# A nanobody against a helix and strand of a CopG family regulator

The surface this nanobody covers is a helix and the strand beside it on a CopG family transcriptional regulator from Sediminispirochaeta. The helix offers mostly small side chains and exposed backbone, and both elements carry a lysine. Every structure and binding outcome described here is computed, and none has been measured.

Target sequence: MEKRLGFIGIIIENRNETAGKVQELLTDFGDQIVCRTGVPYREKGLSVITLIVDTTTDALGSLTGKLGAIEGVSVKSSLAKK

Starting nanobody (VHH, 119 residues): QVQLVESGGGLVQAGGTLKLSCAASGSIDSIIFMAWYRQAPGKQRELVASIDSRGSTDYADSVKGRFTISKDNAENTLYLRMNSLKPEDTAVYYCKAIKRVGNDQYKYWGQGTQVTVSS

Modelled complex:
Amino acid sequence: MEKRLGFIGIIIENRNETAGKVQELLTDFGDQIVCRTGVPYREKGLSVITLIVDTTTDALGSLTGKLGAIEGVSVKSSLAKK
Amino acid sequence: QVQLVESGGGLVQAGGTLKLSCAASGSIDSIIFMAWYRQAPGKQRELVASIDSRGSTDYADSVKGRFTISKDNAENTLYLRMNSLKPEDTAVYYCKAIKRVGNDQYKYWGQGTQVTVSS
């Protein structure tokens, strides 16, 4: 499977356990993350994480599925064509 | 649209075994994640076991070694085999699927199946 550059946007409701669960998943995916940026948005009780990744379709599906399964986490993602 | 239908719940004595099924139908080609959750009376719904598009599984600590998640891709059915059941496992068990279409995720729940473990 060929790796492609892509983007993942993660919106996290600020709950005691949620950020920790997200961090564990991103740590496990770490060798495929090109860039990570996090922005707290305390006024809305949210945090935003933006990733640039270099990954396969299957690995993207695995990570984003696990992230989206966490209560209070919303995920958008895409892979560039090349 | 994805429809999820759970079955296999029931009353069982402690130490017993049950196998839950979740049949998925509809537009299921883009499902990237499936899981079993449970909710005991007065508690929040919790993740029990999950399986992703690569077949990788994960389990809650409370069920590791006792429960096994699996998926039959030909029948589009998710299973949870529950061994060594305890009264603490009593809950409504829900099937969840996550589907990716374009950039967006869509989440689907079944209606749940009751599991009751008597002492």

Numbering runs sequentially along each chain rather than following an antibody scheme. The target's helical patch runs from D58 to A69, and the strand from V73 to S77. Of the binder's three variable loops, CDR1 and CDR2 lie against the helix, while CDR3 reaches both helix and strand. Each trial makes substitutions in the current lead, meaning the best design so far, and is compared with it.

## Across the helix and strand

Q: In trial 1, should S56D and N103S be avoided?

A: No, together they boost predicted binding. In CDR2, S56 only grazes target K66, whereas D56 forms a salt bridge with it. In CDR3, S103 keeps the backbone-to-backbone hydrogen bond that N103 makes with target S77. The added charge pairing is a plausible cause, though neither substitution is tested alone. Both enter the current lead.

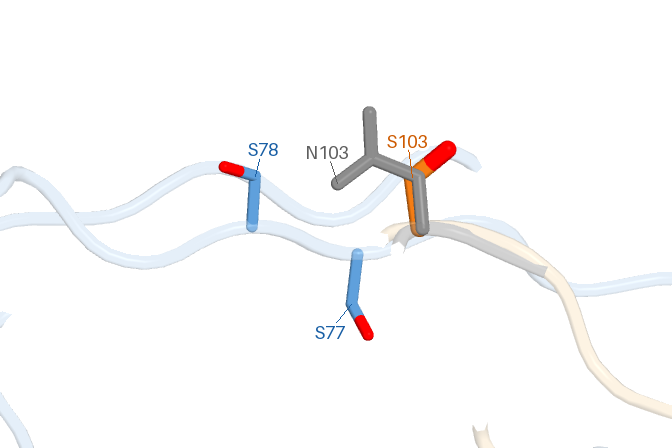
N103S is shown near target S77 and S78, with the old side chain gray, the new one orange and target residues blue. Only one of the repeated predictions is pictured each time, with dashes for its possible hydrogen bonds; the discussion ignores those that don't recur across predictions.

Q: For trial 2, could you tell me whether the D52Y, G102V variant loses or gains affinity relative to the current lead?

A: It loses a great deal of predicted affinity, and no reliable placement on the target emerges. In the lead, D52 of CDR2 hydrogen-bonds to target S62 and forms a salt bridge with K66, while G102 of CDR3 merely brushes target S77. Tyrosine removes the charge and adds bulk, and valine restricts the loop's backbone. Either could contribute.

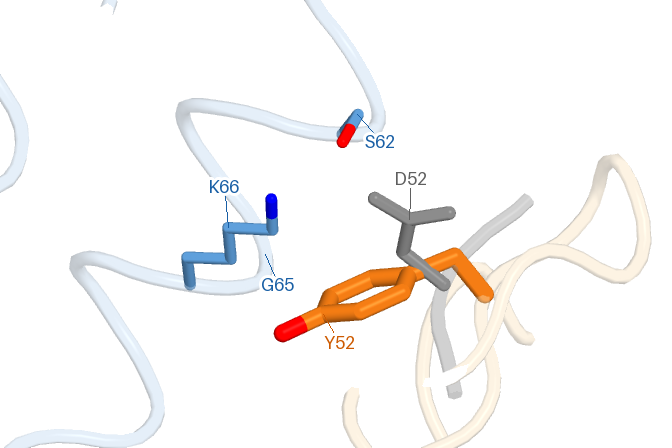
D52Y is shown with target S62, G65 and K66.

Q: Would swapping the current lead for the I98L, S103D variant of trial 3 improve our hit?

A: No, it is a large predicted setback, leaving the binding arrangement uncertain. In the lead's CDR3, I98 rests against target G68 and A69, and S103 bonds to the backbone of target S77. Leucine moves the branch point of a hydrophobic side chain, and aspartate adds charge beside the strand. Their effects cannot be separated.

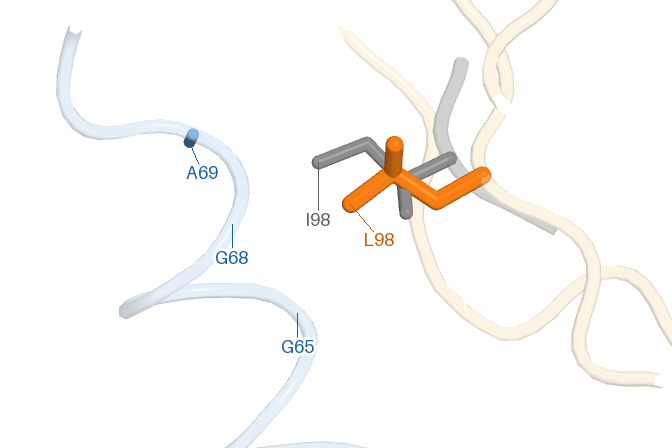
I98L is shown with target G65, G68 and A69.

## Around the face of the helix

Q: Does the I32P variant of trial 4 show enhanced affinity over the current lead?

A: No, predicted affinity is greatly diminished. I32 in CDR1 covers target G61 and G65, but proline reaches only G61. Binder D52 also loses its salt bridge with target K66, and binder R54 its packing against target S62. Glycines leave a helix surface open to a partner's side chain, and the shorter, rigid proline probably covers it poorly and unsettles CDR2 as well.

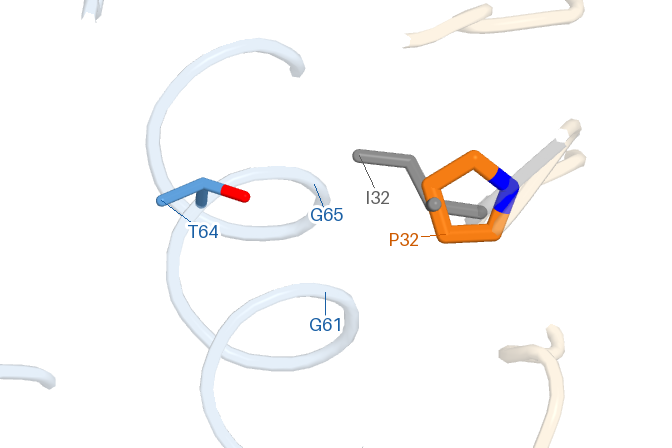
I32P is shown with target G61, T64 and G65.

Q: Can F33W and R54Y, in trial 5, be regarded as beneficial for engagement of the target?

A: No, the pair is predicted to be detrimental. In CDR1, W33 covers target G65, K66 and A69, as F33 does. In CDR2, Y54 keeps the arginine's contacts with target D58, A59 and S62 and adds a hydrogen bond to the A59 backbone. However, binder K107 loses its packing against target G68 and its bond to the V73 backbone. The bulky rings may shift how the nanobody sits.

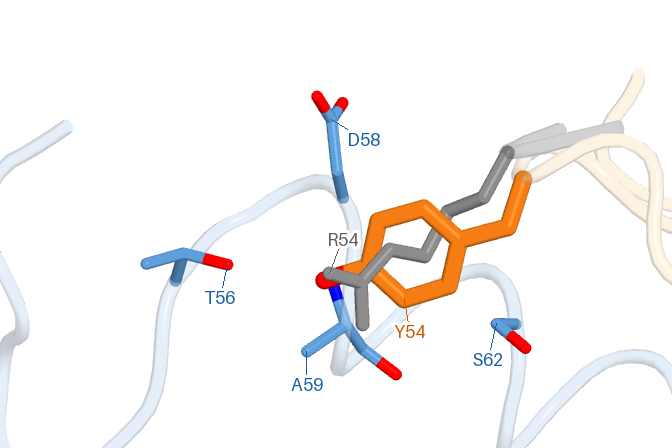
R54Y is shown with target T56, D58, A59 and S62.

Q: Which bin takes trial 6, F33L with G102P: stronger binder, weaker binder or no change?

A: Weaker binder, by prediction. L33 still meets target G65, K66 and A69, while P102 gives up the glycine's faint contact with target S77. A new salt bridge between binder framework R45 and target E71 does not compensate. Losing the flat aromatic ring or stiffening CDR3 could each account for the decline.

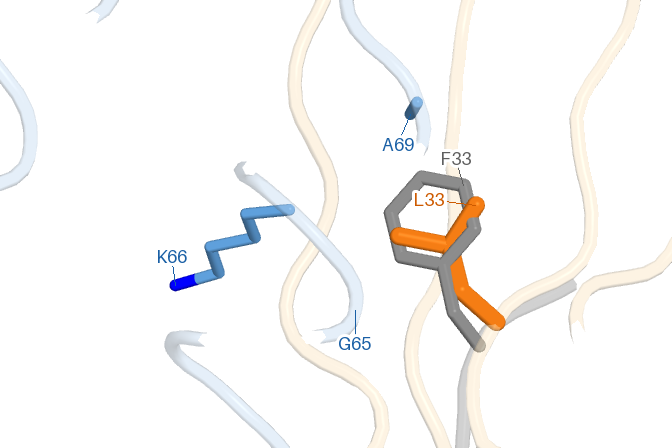
F33L is shown with target G65, K66 and A69.

Q: In trial 7, should R54H be avoided?

A: Yes, predicted binding drops sharply. R54 lies along target D58, A59 and S62, whereas histidine touches only D58. The shorter side chain apparently cannot span this stretch of helix. It is also mostly uncharged, so it may complement the acidic D58 less well.

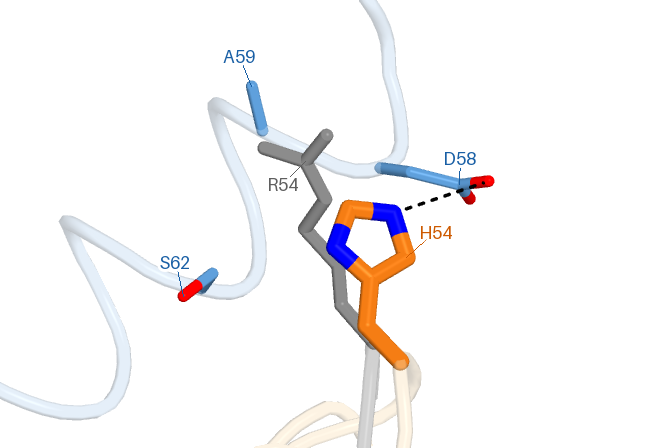
R54H is shown with target D58, A59 and S62.

Q: For trial 8, does the S30G variant lose or gain affinity relative to the current lead?

A: Neither, as predicted affinity stays about the same. This CDR1 position makes no lasting target contact as serine or glycine, which probably explains its tolerance. Binder K107 loses its hydrogen bond to the target V73 backbone without evident cost. The substitution is not carried forward.

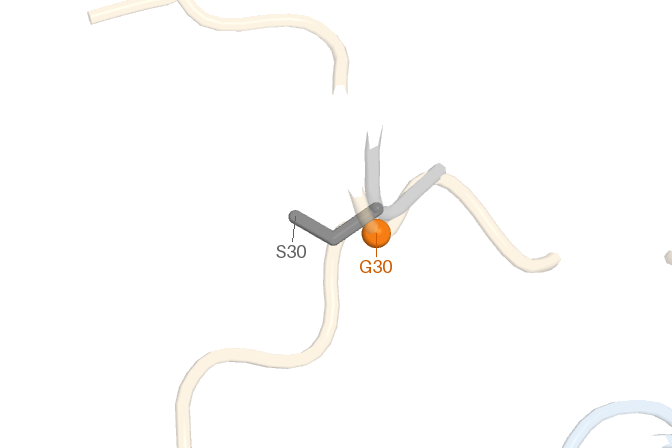
S30G is shown, with no target residue close enough to draw.

Q: Would swapping the current lead for the D52N, K96T variant of trial 9 improve our hit?

A: No, the prediction is a major setback, with no trustworthy model of the complex. Asparagine resembles D52 in size and could still hydrogen-bond to target S62, but it cannot form the salt bridge with K66. K96 in CDR3 only skims target G68 and A69 in the lead. The lost acid is a reasonable suspect, although shortening K96 could also disturb the loop.

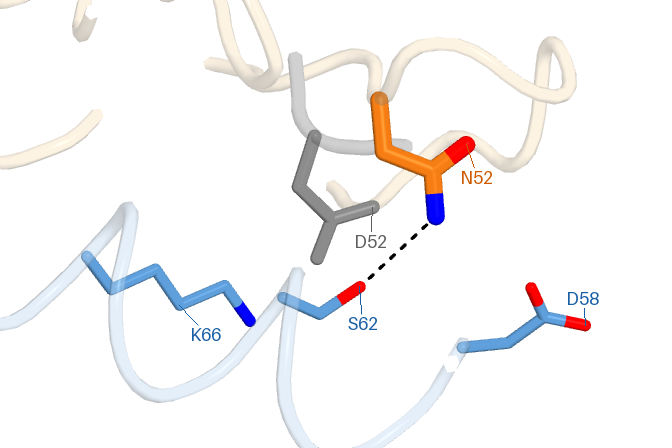
D52N is shown with target D58, S62 and K66.

Q: Does the F33M variant of trial 10 show enhanced affinity over the current lead?

A: No, predicted affinity is diminished. Methionine keeps contact with target G65 and K66 but lets go of A69. With no accompanying substitution, this suggests that hydrophobicity alone is insufficient here, and that phenylalanine's broad ring fits the shallow surface better than a flexible chain.

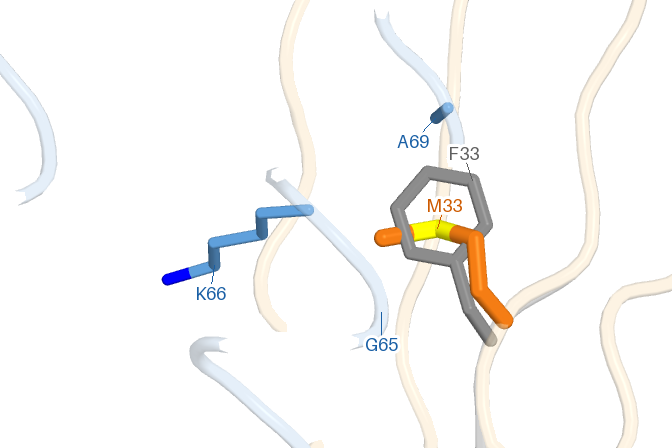
F33M is shown with target G65, K66 and A69.

## CDR3 and its neighbouring loops

Q: Can S53Y and K107T, in trial 11, be regarded as beneficial for engagement of the target?

A: No, they are predicted to be highly detrimental, and the variant finds no dependable seat. In the lead, S53 of CDR2 sits lightly against target D58, G61 and S62, where tyrosine may be too large. K107 of CDR3 hydrogen-bonds to the backbone of target G68 and V73, a reach that threonine probably cannot match. Either problem could dominate.

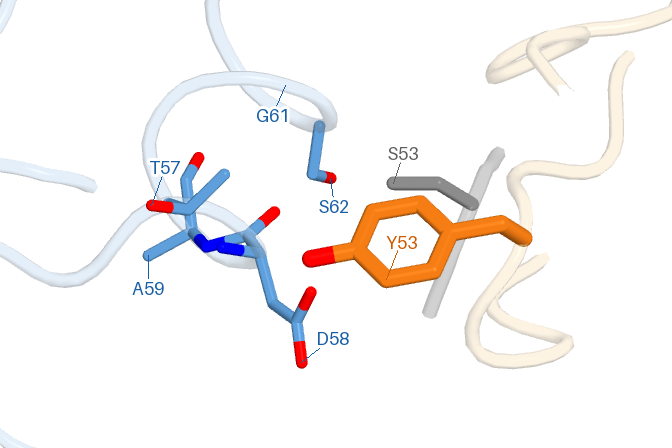
S53Y is shown with target T57, D58, A59, G61 and S62.

Q: Which bin takes trial 12, G102S with Q105Y: stronger binder, weaker binder or no change?

A: Much weaker binder, as modelled, with its position on the target unresolved. In the lead's CDR3, Q105 hydrogen-bonds to the backbone of target T64, and G102 lies at the fringe of target S77. A rigid tyrosine may be unable to replace the slender amide, and serine may restrict the loop. Neither can be blamed alone.

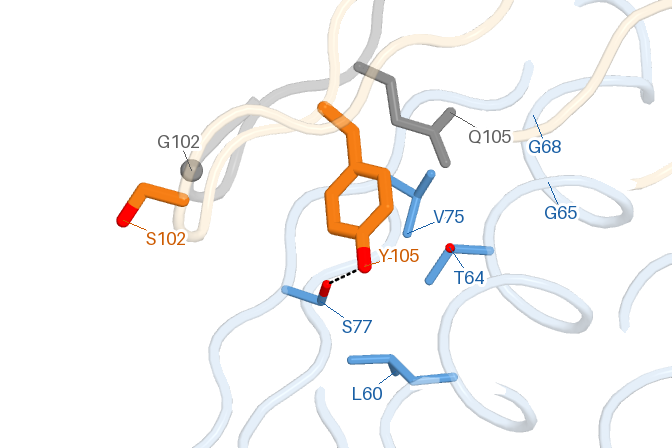
Q105Y and G102S are shown with target L60, T64, G65, G68, V75 and S77.

Q: In trial 13, should F33I and I98V be avoided?

A: Yes, together they cut predicted binding steeply. I33 still contacts target G65, K66 and A69, but the shorter V98 scarcely reaches target G68 and A69. Binder Q105 gains contact with target V75, without rescuing the variant. Shrinking two hydrophobic side chains that meet at A69 probably leaves the helix poorly covered.

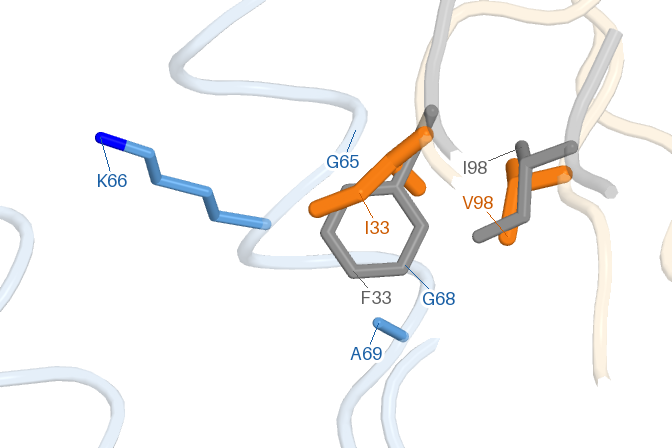
F33I and I98V are shown with target G65, K66, G68 and A69.

Q: For trial 14, could you tell me whether the D104E variant loses or gains affinity relative to the current lead?

A: Neither gain nor loss is predicted. Both acids form a salt bridge from CDR3 to target K76, and the longer glutamate also leans against it. The flexible lysine seems to accommodate either length. The current lead keeps D104.

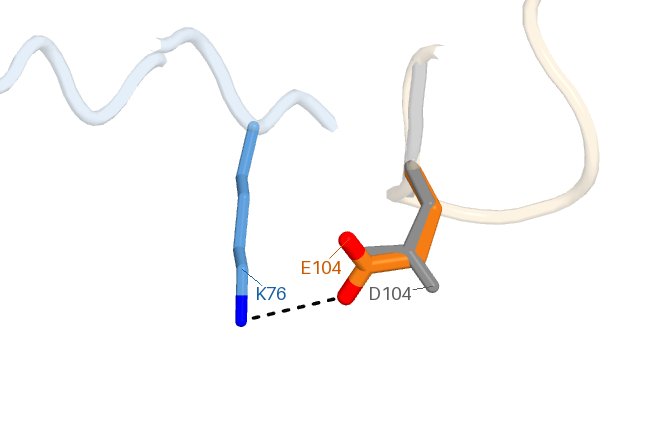
D104E is shown with target K76.

Q: Would swapping the current lead for the I32T, R100Y variant of trial 15 improve our hit?

A: No, it is a severe predicted setback, and no convincing bound arrangement is found. Threonine puts a smaller, polar group where I32 covers target G61 and G65. Tyrosine replaces the CDR3 arginine that hydrogen-bonds to target S77, including its backbone. The result echoes I32P, but the new ring may contribute too.

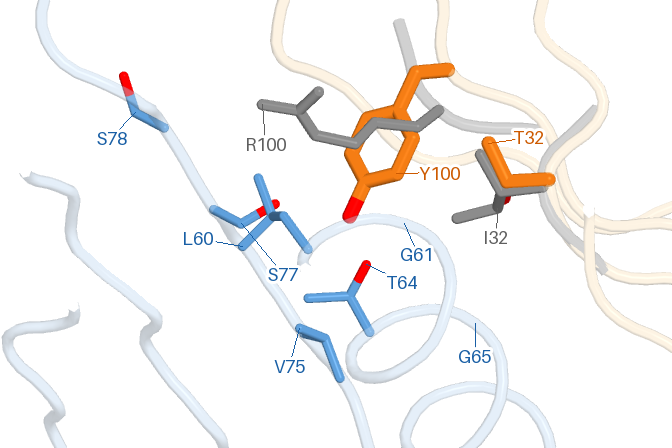
R100Y and I32T are shown, laid onto the earlier design's pose, with target L60, G61, T64, G65, V75, S77 and S78.

Q: Does G102V alone, in trial 16, show enhanced affinity over the current lead?

A: No, predicted affinity is diminished. Both residues only brush target S77, so contacts do not explain the loss. The loop may need glycine's backbone freedom, which would also fit the proline and serine variants. The decline is milder than in trial 2, suggesting that D52Y adds harm of its own there.

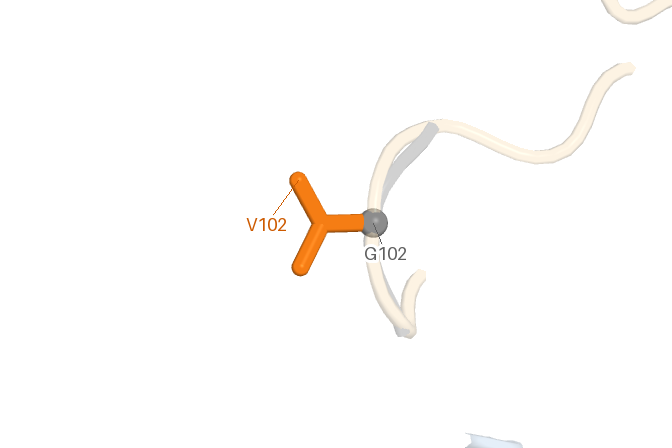
G102V is shown, with no target residue close enough to draw.

## The margins of the interface

Q: Can S53N and R100Q, in trial 17, be regarded as beneficial for engagement of the target?

A: Yes, the pair is predicted to be beneficial. Where S53 makes only glancing contact, N53 hydrogen-bonds to the backbone of target D58 and S62 and nestles against G61. Q100 gives up the arginine's bonds to target S77 and only grazes T64 and S77. The amide's fit to the helix plausibly drives the gain, though it is not isolated. Both substitutions join the current lead.

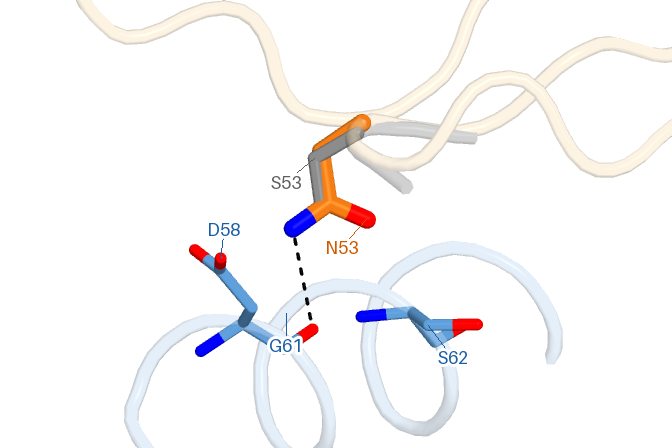
S53N is shown with target D58, G61 and S62.

Q: Which bin takes trial 18, F33S with S103E: stronger binder, weaker binder or no change?

A: Far weaker binder, by prediction. S33 touches target G65 and bonds to its backbone, but leaves K66 and A69. E103 keeps the backbone bond with target S77 and adds packing against S77 and S78. Binder framework Y37 and R45 engage target E71, while binder I32 loses target G61 and binder N53 loses its bond to D58. This suggests that the nanobody shifts, perhaps for want of the ring.

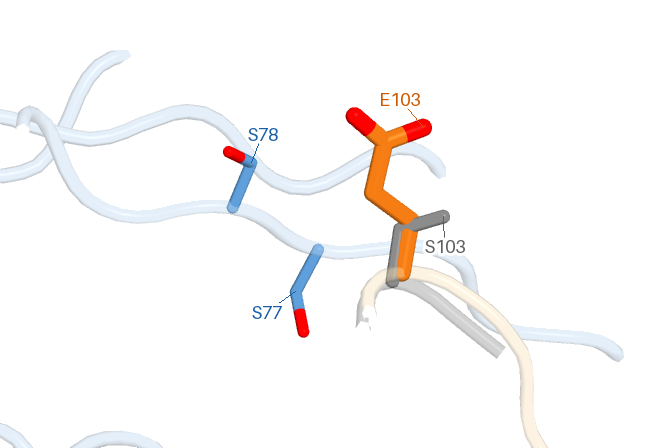
S103E is shown with target S77 and S78.

Q: In trial 19, should Y106E be avoided?

A: No, it boosts predicted binding. Neither tyrosine nor glutamate at this CDR3 position holds a steady target contact, so contacts do not explain the gain. An effect on loop shape, or on overall charge near the target's lysines, is possible. The substitution is kept in the current lead.

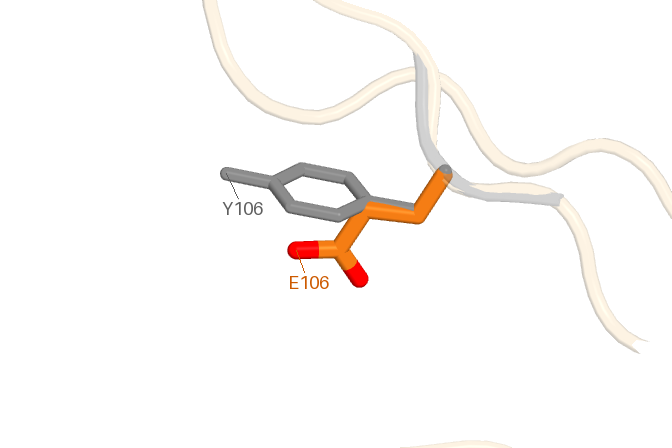
Y106E is shown, with no target residue close enough to draw.

## The whole interface

The best design carries S53N, S56D, R100Q, N103S and Y106E. It is predicted to bind far better than the starting nanobody, and its interface is modelled with confidence.

Final sequence: QVQLVESGGGLVQAGGTLKLSCAASGSIDSIIFMAWYRQAPGKQRELVASIDNRGDTDYADSVKGRFTISKDNAENTLYLRMNSLKPEDTAVYYCKAIKQVGSDQEKYWGQGTQVTVSS

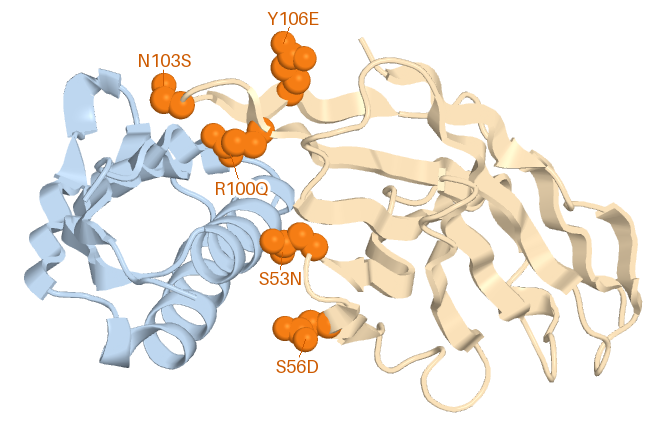
The final complex is shown with the target pale blue, the binder pale orange and the side chains that differ from the start as orange spheres.

On the helix, the predictions favor hydrophobic cover of target G61, G65, G68 and A69 by binder I32, F33 and I98. They favor polar partners around that cover: binder D52 and D56 pairing with target K66, N53 bonding to the helix backbone, and the long R54 lying along target D58 and S62. Binder Y37, Q105 and K107 also bond to exposed target backbone.

On the strand, the predictions favor a backbone bond from binder position 103 to target S77, and either acid at 104 opposite target K76. They also favor glycine at 102 and glutamate at 106, apparently for indirect reasons, while arginine at 100 appears dispensable alongside N53.

The clearest substitutions to avoid are I32P, F33M, R54H and G102V, each of which lowers predicted binding alone. With less certainty, because the evidence comes from pairs, the predictions also disfavor removing the acid at 52, reshaping I98, shortening K107, or placing tyrosine at 53 or 105.